How does a protein grip a site built from oily side chains mixed with charged ones? This target, a bacterial phage tail protein, offers aromatic and aliphatic groups on its helices and strands, alongside loops carrying proline, tryptophan, lysine and aspartate. A binder has to cover nonpolar surface without stranding a charge or a backbone polar group away from water.

The target sequence is: MTTYTTIQGDTWDMIAYKVFSDETLMIQIMNLNLDYIDVSIFSAGTVLQLPEVSEVEETASDLPPWKV

The starting binder, a nanobody, is: QVQLVESGGGLVQAGGSLRLSCAASGRTDTIIAIGWFRQAPGKERESVAAINWILGRTHYADSVKGRFTISRDNSKNTVYLQMNSLKPEDTAVYYCAASDGGISYDESKYPYWGQGTQVTVSS

Predicted structure:
């Protein structure tokens, strides 16, 4: 069980991007945290459950969008 | 802001081991990734290893895979670099760095840096 604790100003897409380097995962995060579904902009301190996304297999390319 | 302090460097014979520590303080709630970089004399600073603070995913430079292990103690805001089977070419100043984004081998993506710790591997 992996969790993320929000910081002030987080949004669903920002959280997905920061944690997974993939903002399209915001829907999967939202589906695990339905009590907060009406939140547009988070205050600091909300604990969200994170989806178990398959570990990216190490490849010859290590260029995922994991840079911020 | 985030402050980082490295420790654990020193002199060790080839084939030996050292464990480096990187203690984070300040706004540690904003950290997403911690990386270790090193700079040998006359060379550019290079990425050694990195850990995603949230997911626990790790990445290693090819030159250290199988010898170095990065890990985190969540209760202490501390990241470790276990360095085994050390070689003279591992001699460098080792820096830890923190990012509010994902793992990167690009040092420009890390706004927060420690002052470095010297590791010297004698033959």
């Amino acid at each position: 069980m992996t969790t993320y604790t929000t910081i002030q100003g987080d949004t669903w897409d920002m959280i997905a991007y920061k944690v997974f380097s993939d903002e399209t995962l915001m829907i999967q995060i939202m589906n695990l945290n339905l009590d907060y579904i009406d939140v547009s902009i988070f205050s600091a301190g909300t604990v969200l459950q994170l989806p178990e996304v398959s570990e990216v297999e190490e490849t010859a390319s290590d260029l995922p969008p994991w840079k911020v | 802001q985030v402050q980082l302090v490295e420790s654990g460097g020193g002199l060790v014979q080839a084939g030996g081991s050292l464990r480096l520590s990187c203690a984070a303080s300040g706004r540690t709630d904003t950290i997403i990734a911690i990386g270790w970089f090193r700079q040998a004399p006359g060379k550019e600073r290079e990425s050694v290893a990195a850990i995603n603070w949230i997911l626990g995913r790790t990445h290693y430079a090819d030159s250290v895979k199988g010898r170095f292990t990065i890990s985190r103690d969540n209760s202490k805001n501390t990241v470790y670099l276990q360095m085994n089977s050390l070689k003279p070419e591992d001699t460098a100043v080792y820096y830890c760095a923190a990012s509010d984004g994902g793992i990167s081998y690009d040092e420009s993506k890390y706004p927060y840096w420690g002052q470095g710790t010297q590791v010297t591997v004698s033959s």

Every structure and outcome here is computed, and none has been measured at the bench. Nanobody residues are numbered sequentially along the chain, not by an antibody scheme. Each trial mutates the template, meaning the best design so far.

Trial 1. What happens when L55I and R57I put two isoleucines into CDR2? L55 rests against target V19 and F20, while R57 skims target F20 and the stretch from V53 to V56.

Result: The modelled interface deteriorates. The variant has no reliable placement on the target, so the loss cannot be traced to either mutation.

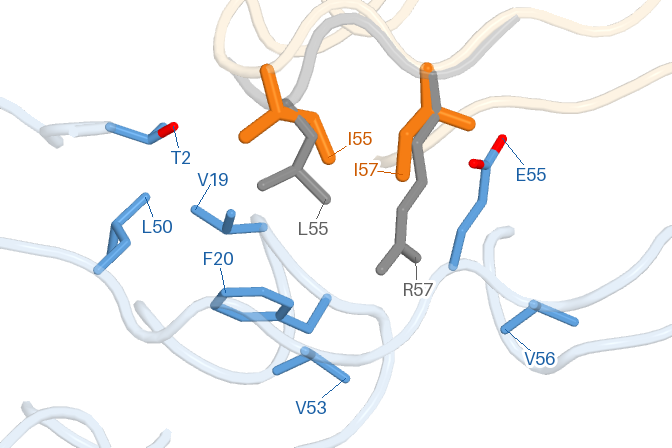
L55I and R57I laid onto the template's pose near target V19, F20 and V53, with old side chains gray, new ones orange and target residues blue. In every panel, a dashed line is a polar contact in that particular model; the text follows the consensus of the predictions, so the two can differ.

Trial 2. Can leucine stand in for isoleucine, with I54L in CDR2 and I103L in CDR3? I54 sits against target Y4 and V19, and I103 against target W66.

Result: The pair comes out behind in the prediction, and its docking is uncertain. Leucine is just as oily but branches farther from the backbone, so shape may matter at one or both positions.

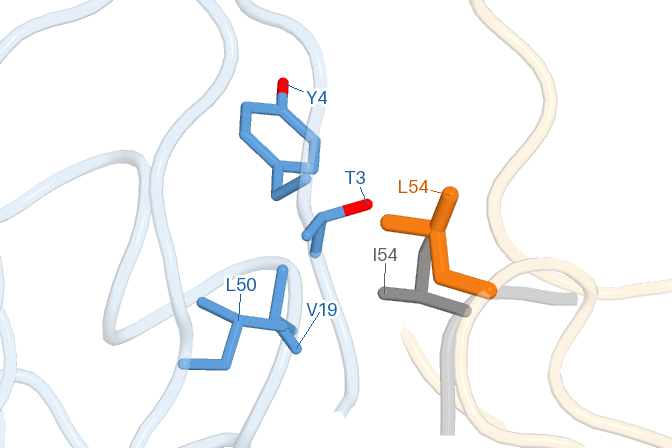
I54L laid onto the template's pose, beside target Y4, V19 and L50.

Trial 3. How do H59Y in CDR2 and I103V fare? H59 hydrogen-bonds to target D62, and I103 leans on target W66.

Result: The prediction is essentially unchanged, and the template stays. Y59 only grazes D62 and the shorter V103 keeps no stable contact, which suggests that neither original interaction is essential here.

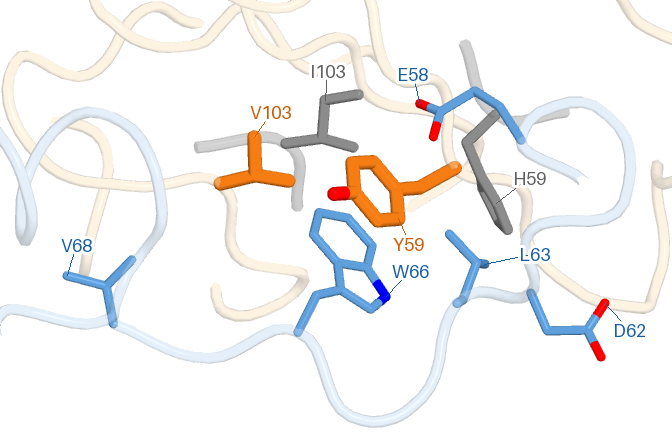
H59Y and I103V with target D62, L63 and W66.

Trial 4. What comes of trimming two side chains with I54A and Y105F? I54 covers target Y4 and V19, while Y105 in CDR3 lies against target L63 and W66.

Result: The trimming is predicted to be damaging, and no dependable complex emerges. Alanine gives up most of a nonpolar side chain and phenylalanine only a hydroxyl, but their effects are not separated.

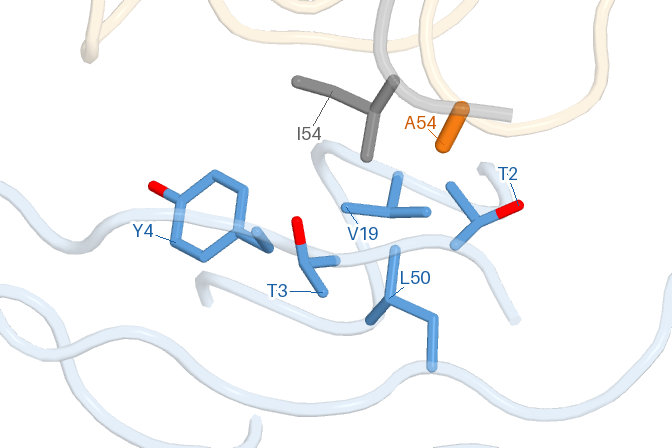
I54A with target Y4, V19 and L50.

Trial 5. Does CDR3 take an aromatic ring and an acid, I103Y and S104D? Both original residues meet target W66, and S104 also touches target K67.

Result: The mutations are predicted to be tolerated, with no gain to carry forward. The binder shifts, leaving Y103 brushing target S21 and D104 without a lasting partner. No salt bridge to K67 appears.

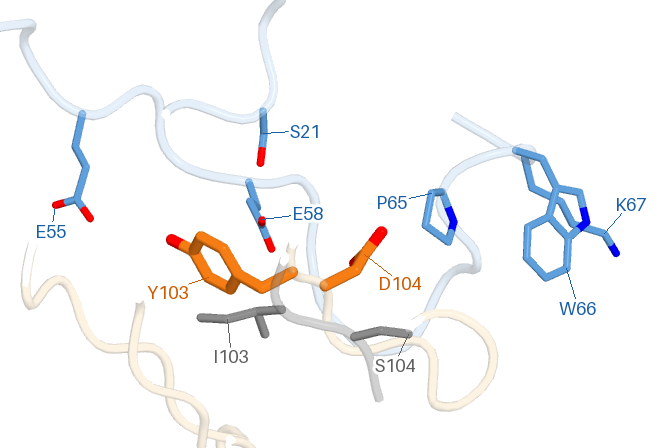
I103Y and S104D with target S21, W66 and K67.

Trial 6. What if CDR3 receives G101L and Y105P? G101 makes only glancing contact with target K18, and Y105 lies against target L63 and W66.

Result: The modelled interface improves greatly, and this variant becomes the template. L101 settles against target Y17, P105 meets target K67, and binder I32 gains contact with target V19. Leucine supplies nonpolar surface that glycine lacks, and proline restricts the backbone, perhaps steadying the loop. Either or both could explain the gain.

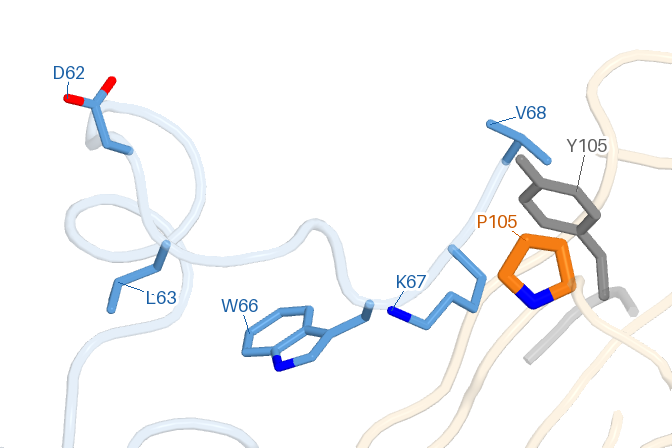
Y105P with target L63, W66 and K67.

Trial 7. Is there room for the larger side chains of L55F and I103R? L55 contacts target V19 and F20, and I103 contacts target W66.

Result: The variant falls far behind in the prediction and cannot be positioned with confidence. A rigid ring might crowd the patch around F20, or the new charge might be poorly accommodated.

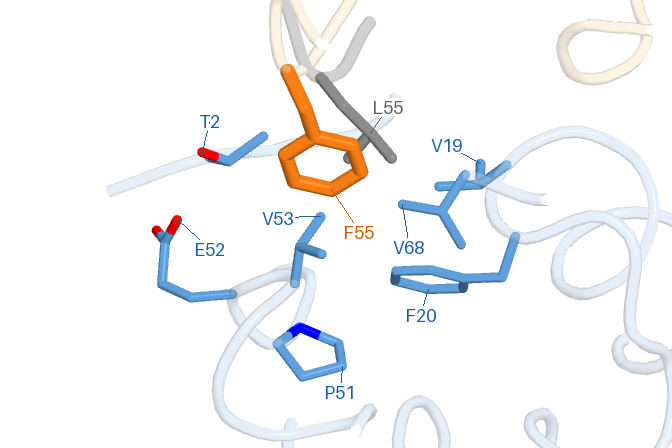
L55F with target V19, F20 and V53.

Trial 8. What does L55I do by itself? The template's leucine spans target V19 and F20.

Result: The modelled interface deteriorates. I55 keeps F20 but loses V19, plausibly because branching next to the backbone changes where the side chain can reach.

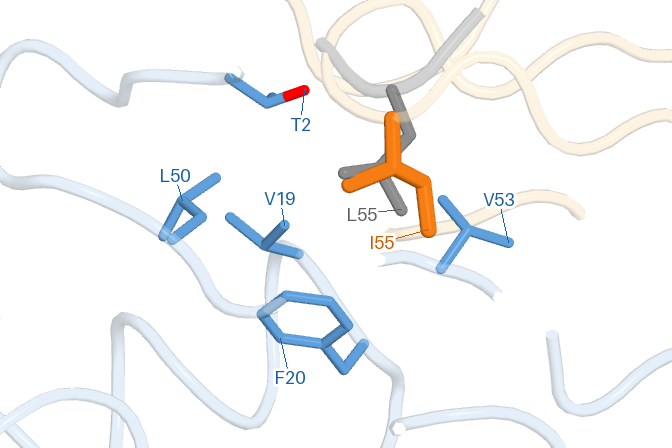
L55I with target V19, F20 and L50.

Trial 9. How does CDR1 respond to D29E and T30S? Both original residues lie at the fringe of the site, just brushing target I7.

Result: The prediction stays about level, and the template is kept. E29 and S30 touch I7 just as lightly, as might be expected when the acid and the hydroxyl are both preserved.

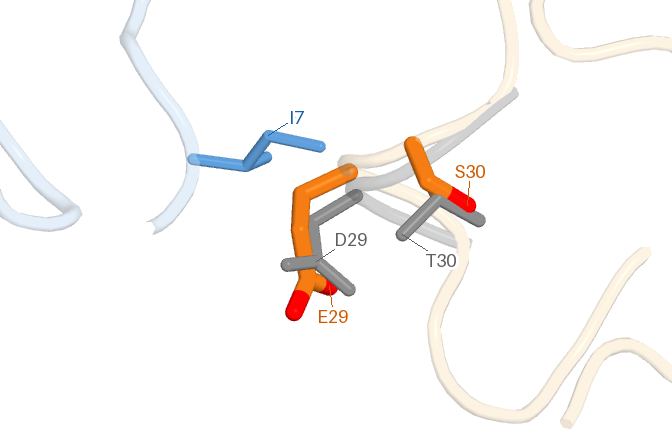
D29E and T30S beside target I7.

Trial 10. Can CDR1 carry the acid of I32D? I32 nestles against target K18 and V19.

Result: This single mutation is predicted to be severely damaging, and leaves no trustworthy binding mode. A nearby lysine might seem to invite aspartate, but much of lysine's side chain is hydrocarbon. Isoleucine probably suits that stalk and the neighboring valine, where a carboxylate would lose water with little in return.

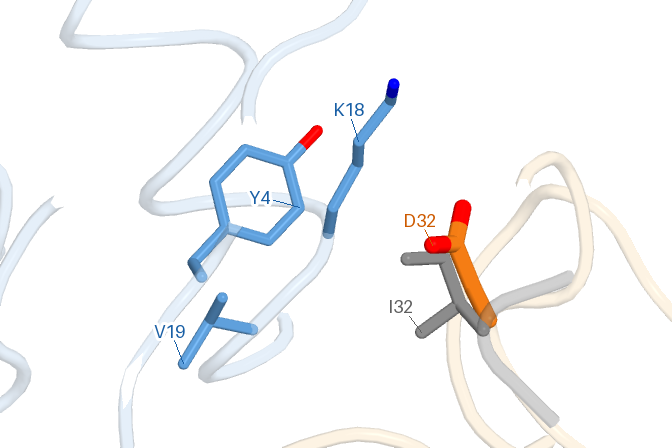
I32D with target Y4, K18 and V19.

Trial 11. How does L55I behave alongside H59Y? L55 touches target V19 and F20, and in this template H59 lies against target W66.

Result: The combination comes out behind in the prediction. I55 contacts target F20 and V53 but not V19, while Y59 hardly reaches W66. The setback resembles that of L55I alone, so tyrosine offers no evident rescue.

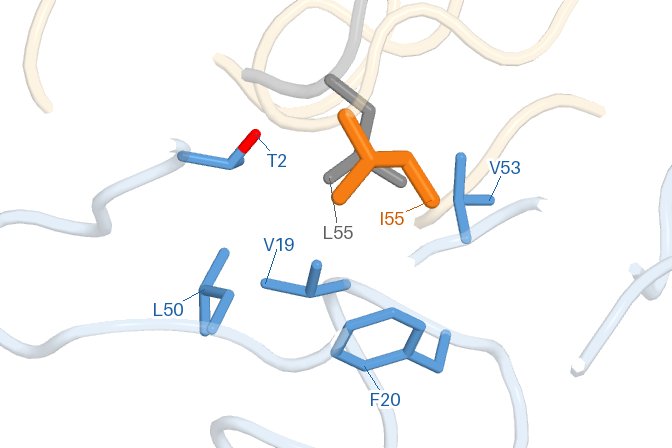
L55I with target V19, F20 and V53.

Trial 12. What follows from L55E and S104G? L55 covers target V19 and F20, whereas S104 now only skims target W66.

Result: The modelled interface deteriorates sharply, with no credible docked arrangement. Placing a charge against two nonpolar residues is the likelier cause, although glycine could also loosen CDR3.

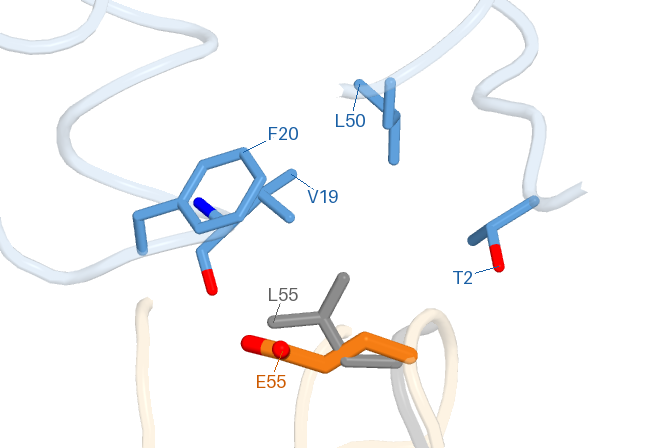
L55E laid onto the template's pose, next to target V19 and F20.

Trial 13. What about pairing D29T with L55I? D29 lightly touches target I7, and L55 sits on target V19 and F20.

Result: The pair lands far behind in the prediction. T29 has no persistent contact, and I55 retains only F20. The drop exceeds that of L55I alone, which implicates D29T, though so faint a lost contact hardly explains it.

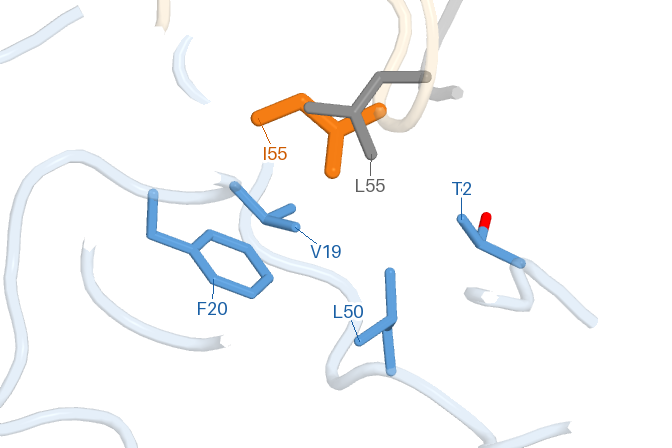
L55I with target T2, V19 and F20.

Trial 14. How do the more flexible side chains of I32M and H59Q perform? I32 contacts target K18 and V19, and H59 contacts target W66.

Result: They are predicted to be highly damaging, and the binder's position becomes uncertain. Methionine remains nonpolar but lacks isoleucine's compact branch, while glutamine removes a ring from beside the tryptophan. Either loss could be responsible.

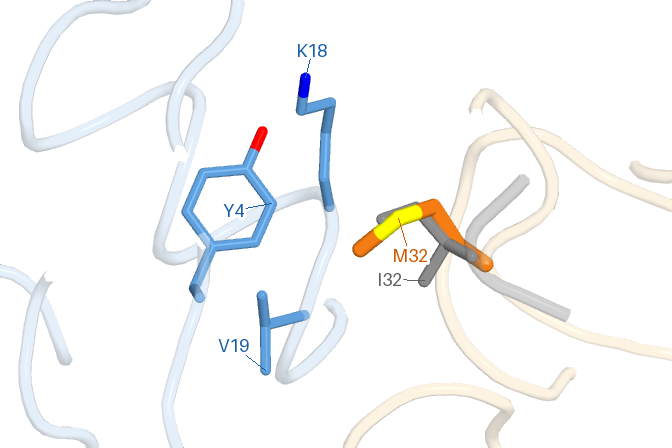
I32M with target Y4, K18 and V19.

Trial 15. What happens when L55I is combined with I103G? L55 rests on target V19 and F20, and I103 on target W66.

Result: The modelled interface improves, and both mutations pass into the new template. I55 again holds only F20, but G103 forms a backbone-to-backbone hydrogen bond with V68, the target's C-terminal residue. Binder N52 also gains contact with V68 and hydrogen-bonds to its backbone. Since L55I alone is a setback on the same template, the gain points to I103G. Removing the side chain probably lets the two backbones approach.

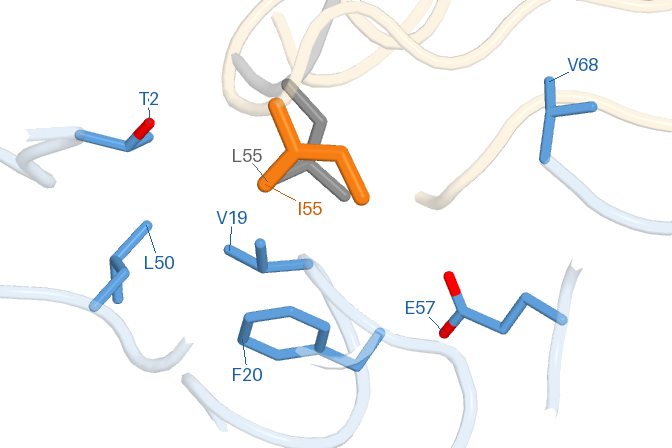
L55I with target V19, F20 and V68.

Trial 16. How does this template take I54L together with P105Y, which restores the starting tyrosine? I54 lies against target Y4 and V19, and P105 against target P65 and W66.

Result: The variant comes out well behind in the prediction, a large loss with no reliable pose to inspect. An altered fit at Y4, a less constrained CDR3, or both could be at work.

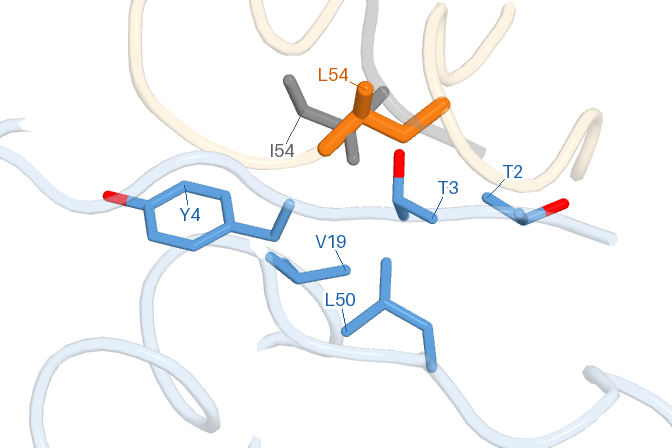
I54L with target T3, Y4 and V19.

Trial 17. What do N52K and I54L do to CDR2? N52 hydrogen-bonds to the backbone of target V19 and V68 and also rests against V68, while I54 meets target Y4 and V19.

Result: The modelled interface deteriorates badly, and the docking is unresolved. Lysine's long, charged chain is unlikely to reproduce the bonds of a short amide, but I54L prevents a separate verdict on it.

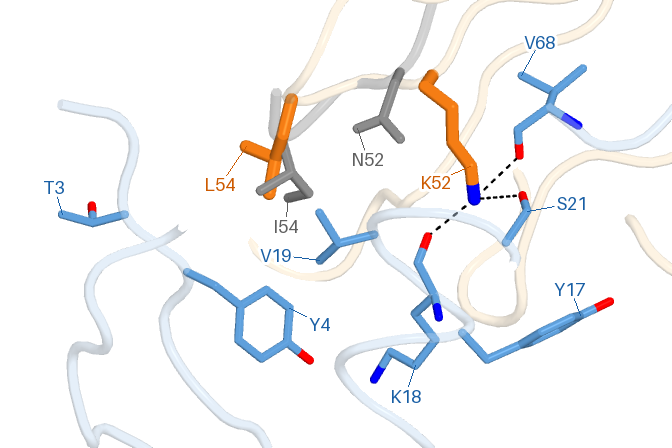
N52K and I54L with target Y4, V19 and V68.

Trial 18. Can the interface accept the opposite charges of I54R and P105D? I54 touches target Y4 and V19, and P105 touches target P65 and W66.

Result: The pair is predicted to be very damaging, and no convincing complex forms in the model. Both mutations put a charge where a nonpolar side chain meets largely nonpolar partners, which probably makes shedding water costly.

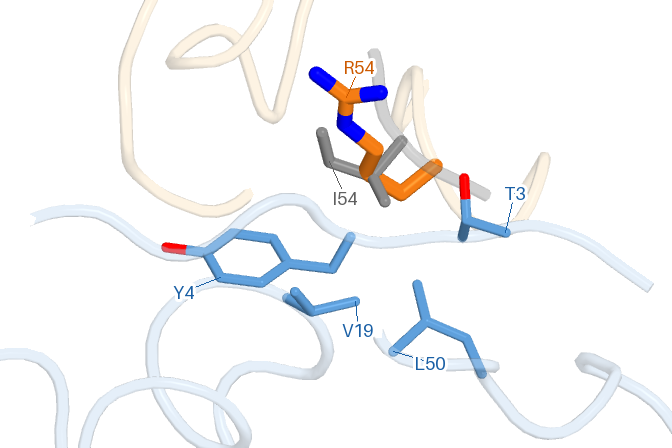
I54R with target Y4, V19 and L50.

Trial 19. What is the effect of W53T in CDR2? W53 has no consistent contact with the target.

Result: The mutation is predicted to be advantageous and is carried forward. T53 makes no consistent contact either, so contacts do not explain the gain. An indirect effect on the loop bearing N52 and I54 is possible.

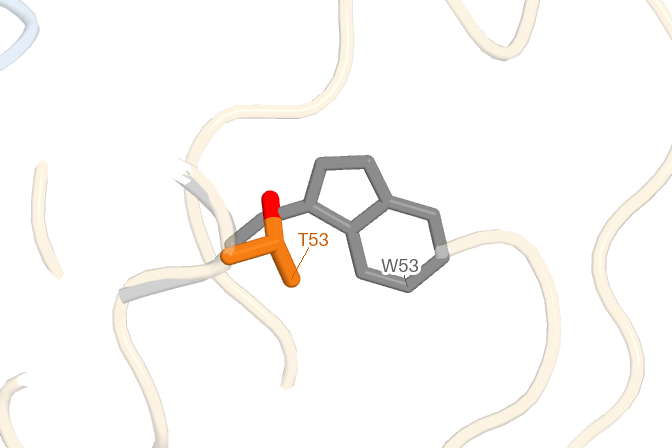
W53T, with no target residue close enough to be drawn.

The best design overall carries W53T, L55I, G101L, I103G and Y105P. It comes out far ahead of the start in the prediction, though its modelled interface is only moderately confident.

Its sequence is: QVQLVESGGGLVQAGGSLRLSCAASGRTDTIIAIGWFRQAPGKERESVAAINTIIGRTHYADSVKGRFTISRDNSKNTVYLQMNSLKPEDTAVYYCAASDLGGSPDESKYPYWGQGTQVTVSS

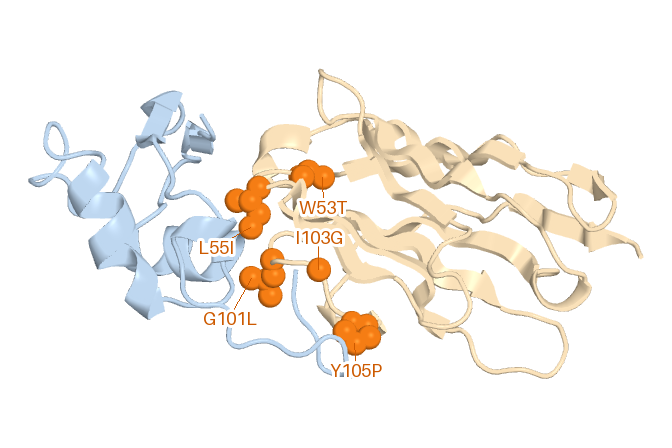
The whole final complex, with the target pale blue, the binder pale orange and side chains that differ from the start as orange spheres.

What does this target want from a binder? The predictions favor nonpolar cover for its Y4 and the helical run from Y17 to F20. Binder I32 sits on K18 and V19, I54 on Y4 and V19, I55 on F20, and L101 on Y17 and K18. Isoleucine is the supported choice at 32 and 54, although 54 is never mutated alone. At 55, leucine does better in the direct comparison, and isoleucine advances only in company with I103G.

The predictions also favor close approach to the target's backbone. The small amide of binder N52 bonds to target V19 and V68, while binder glycines 102 and 103 pair their backbones with target K18 and V68, respectively. Around the target's C-terminal loop, binder A50, H59 and P105 lie against W66, R57 rests on V68, H59 hydrogen-bonds to W66 and the D62 backbone, and framework K65 forms a salt bridge with D62. Away from the direct contacts, threonine is preferred to tryptophan at binder position 53.

The clearest thing to avoid is an acid at binder position 32. Charges at 52, 54, 55 and 105, and an aromatic ring at 55, also look unfavorable, though that evidence comes from paired mutations. Overall, the predictions favor well-fitted aliphatic side chains on the oily patch and small residues where backbones meet.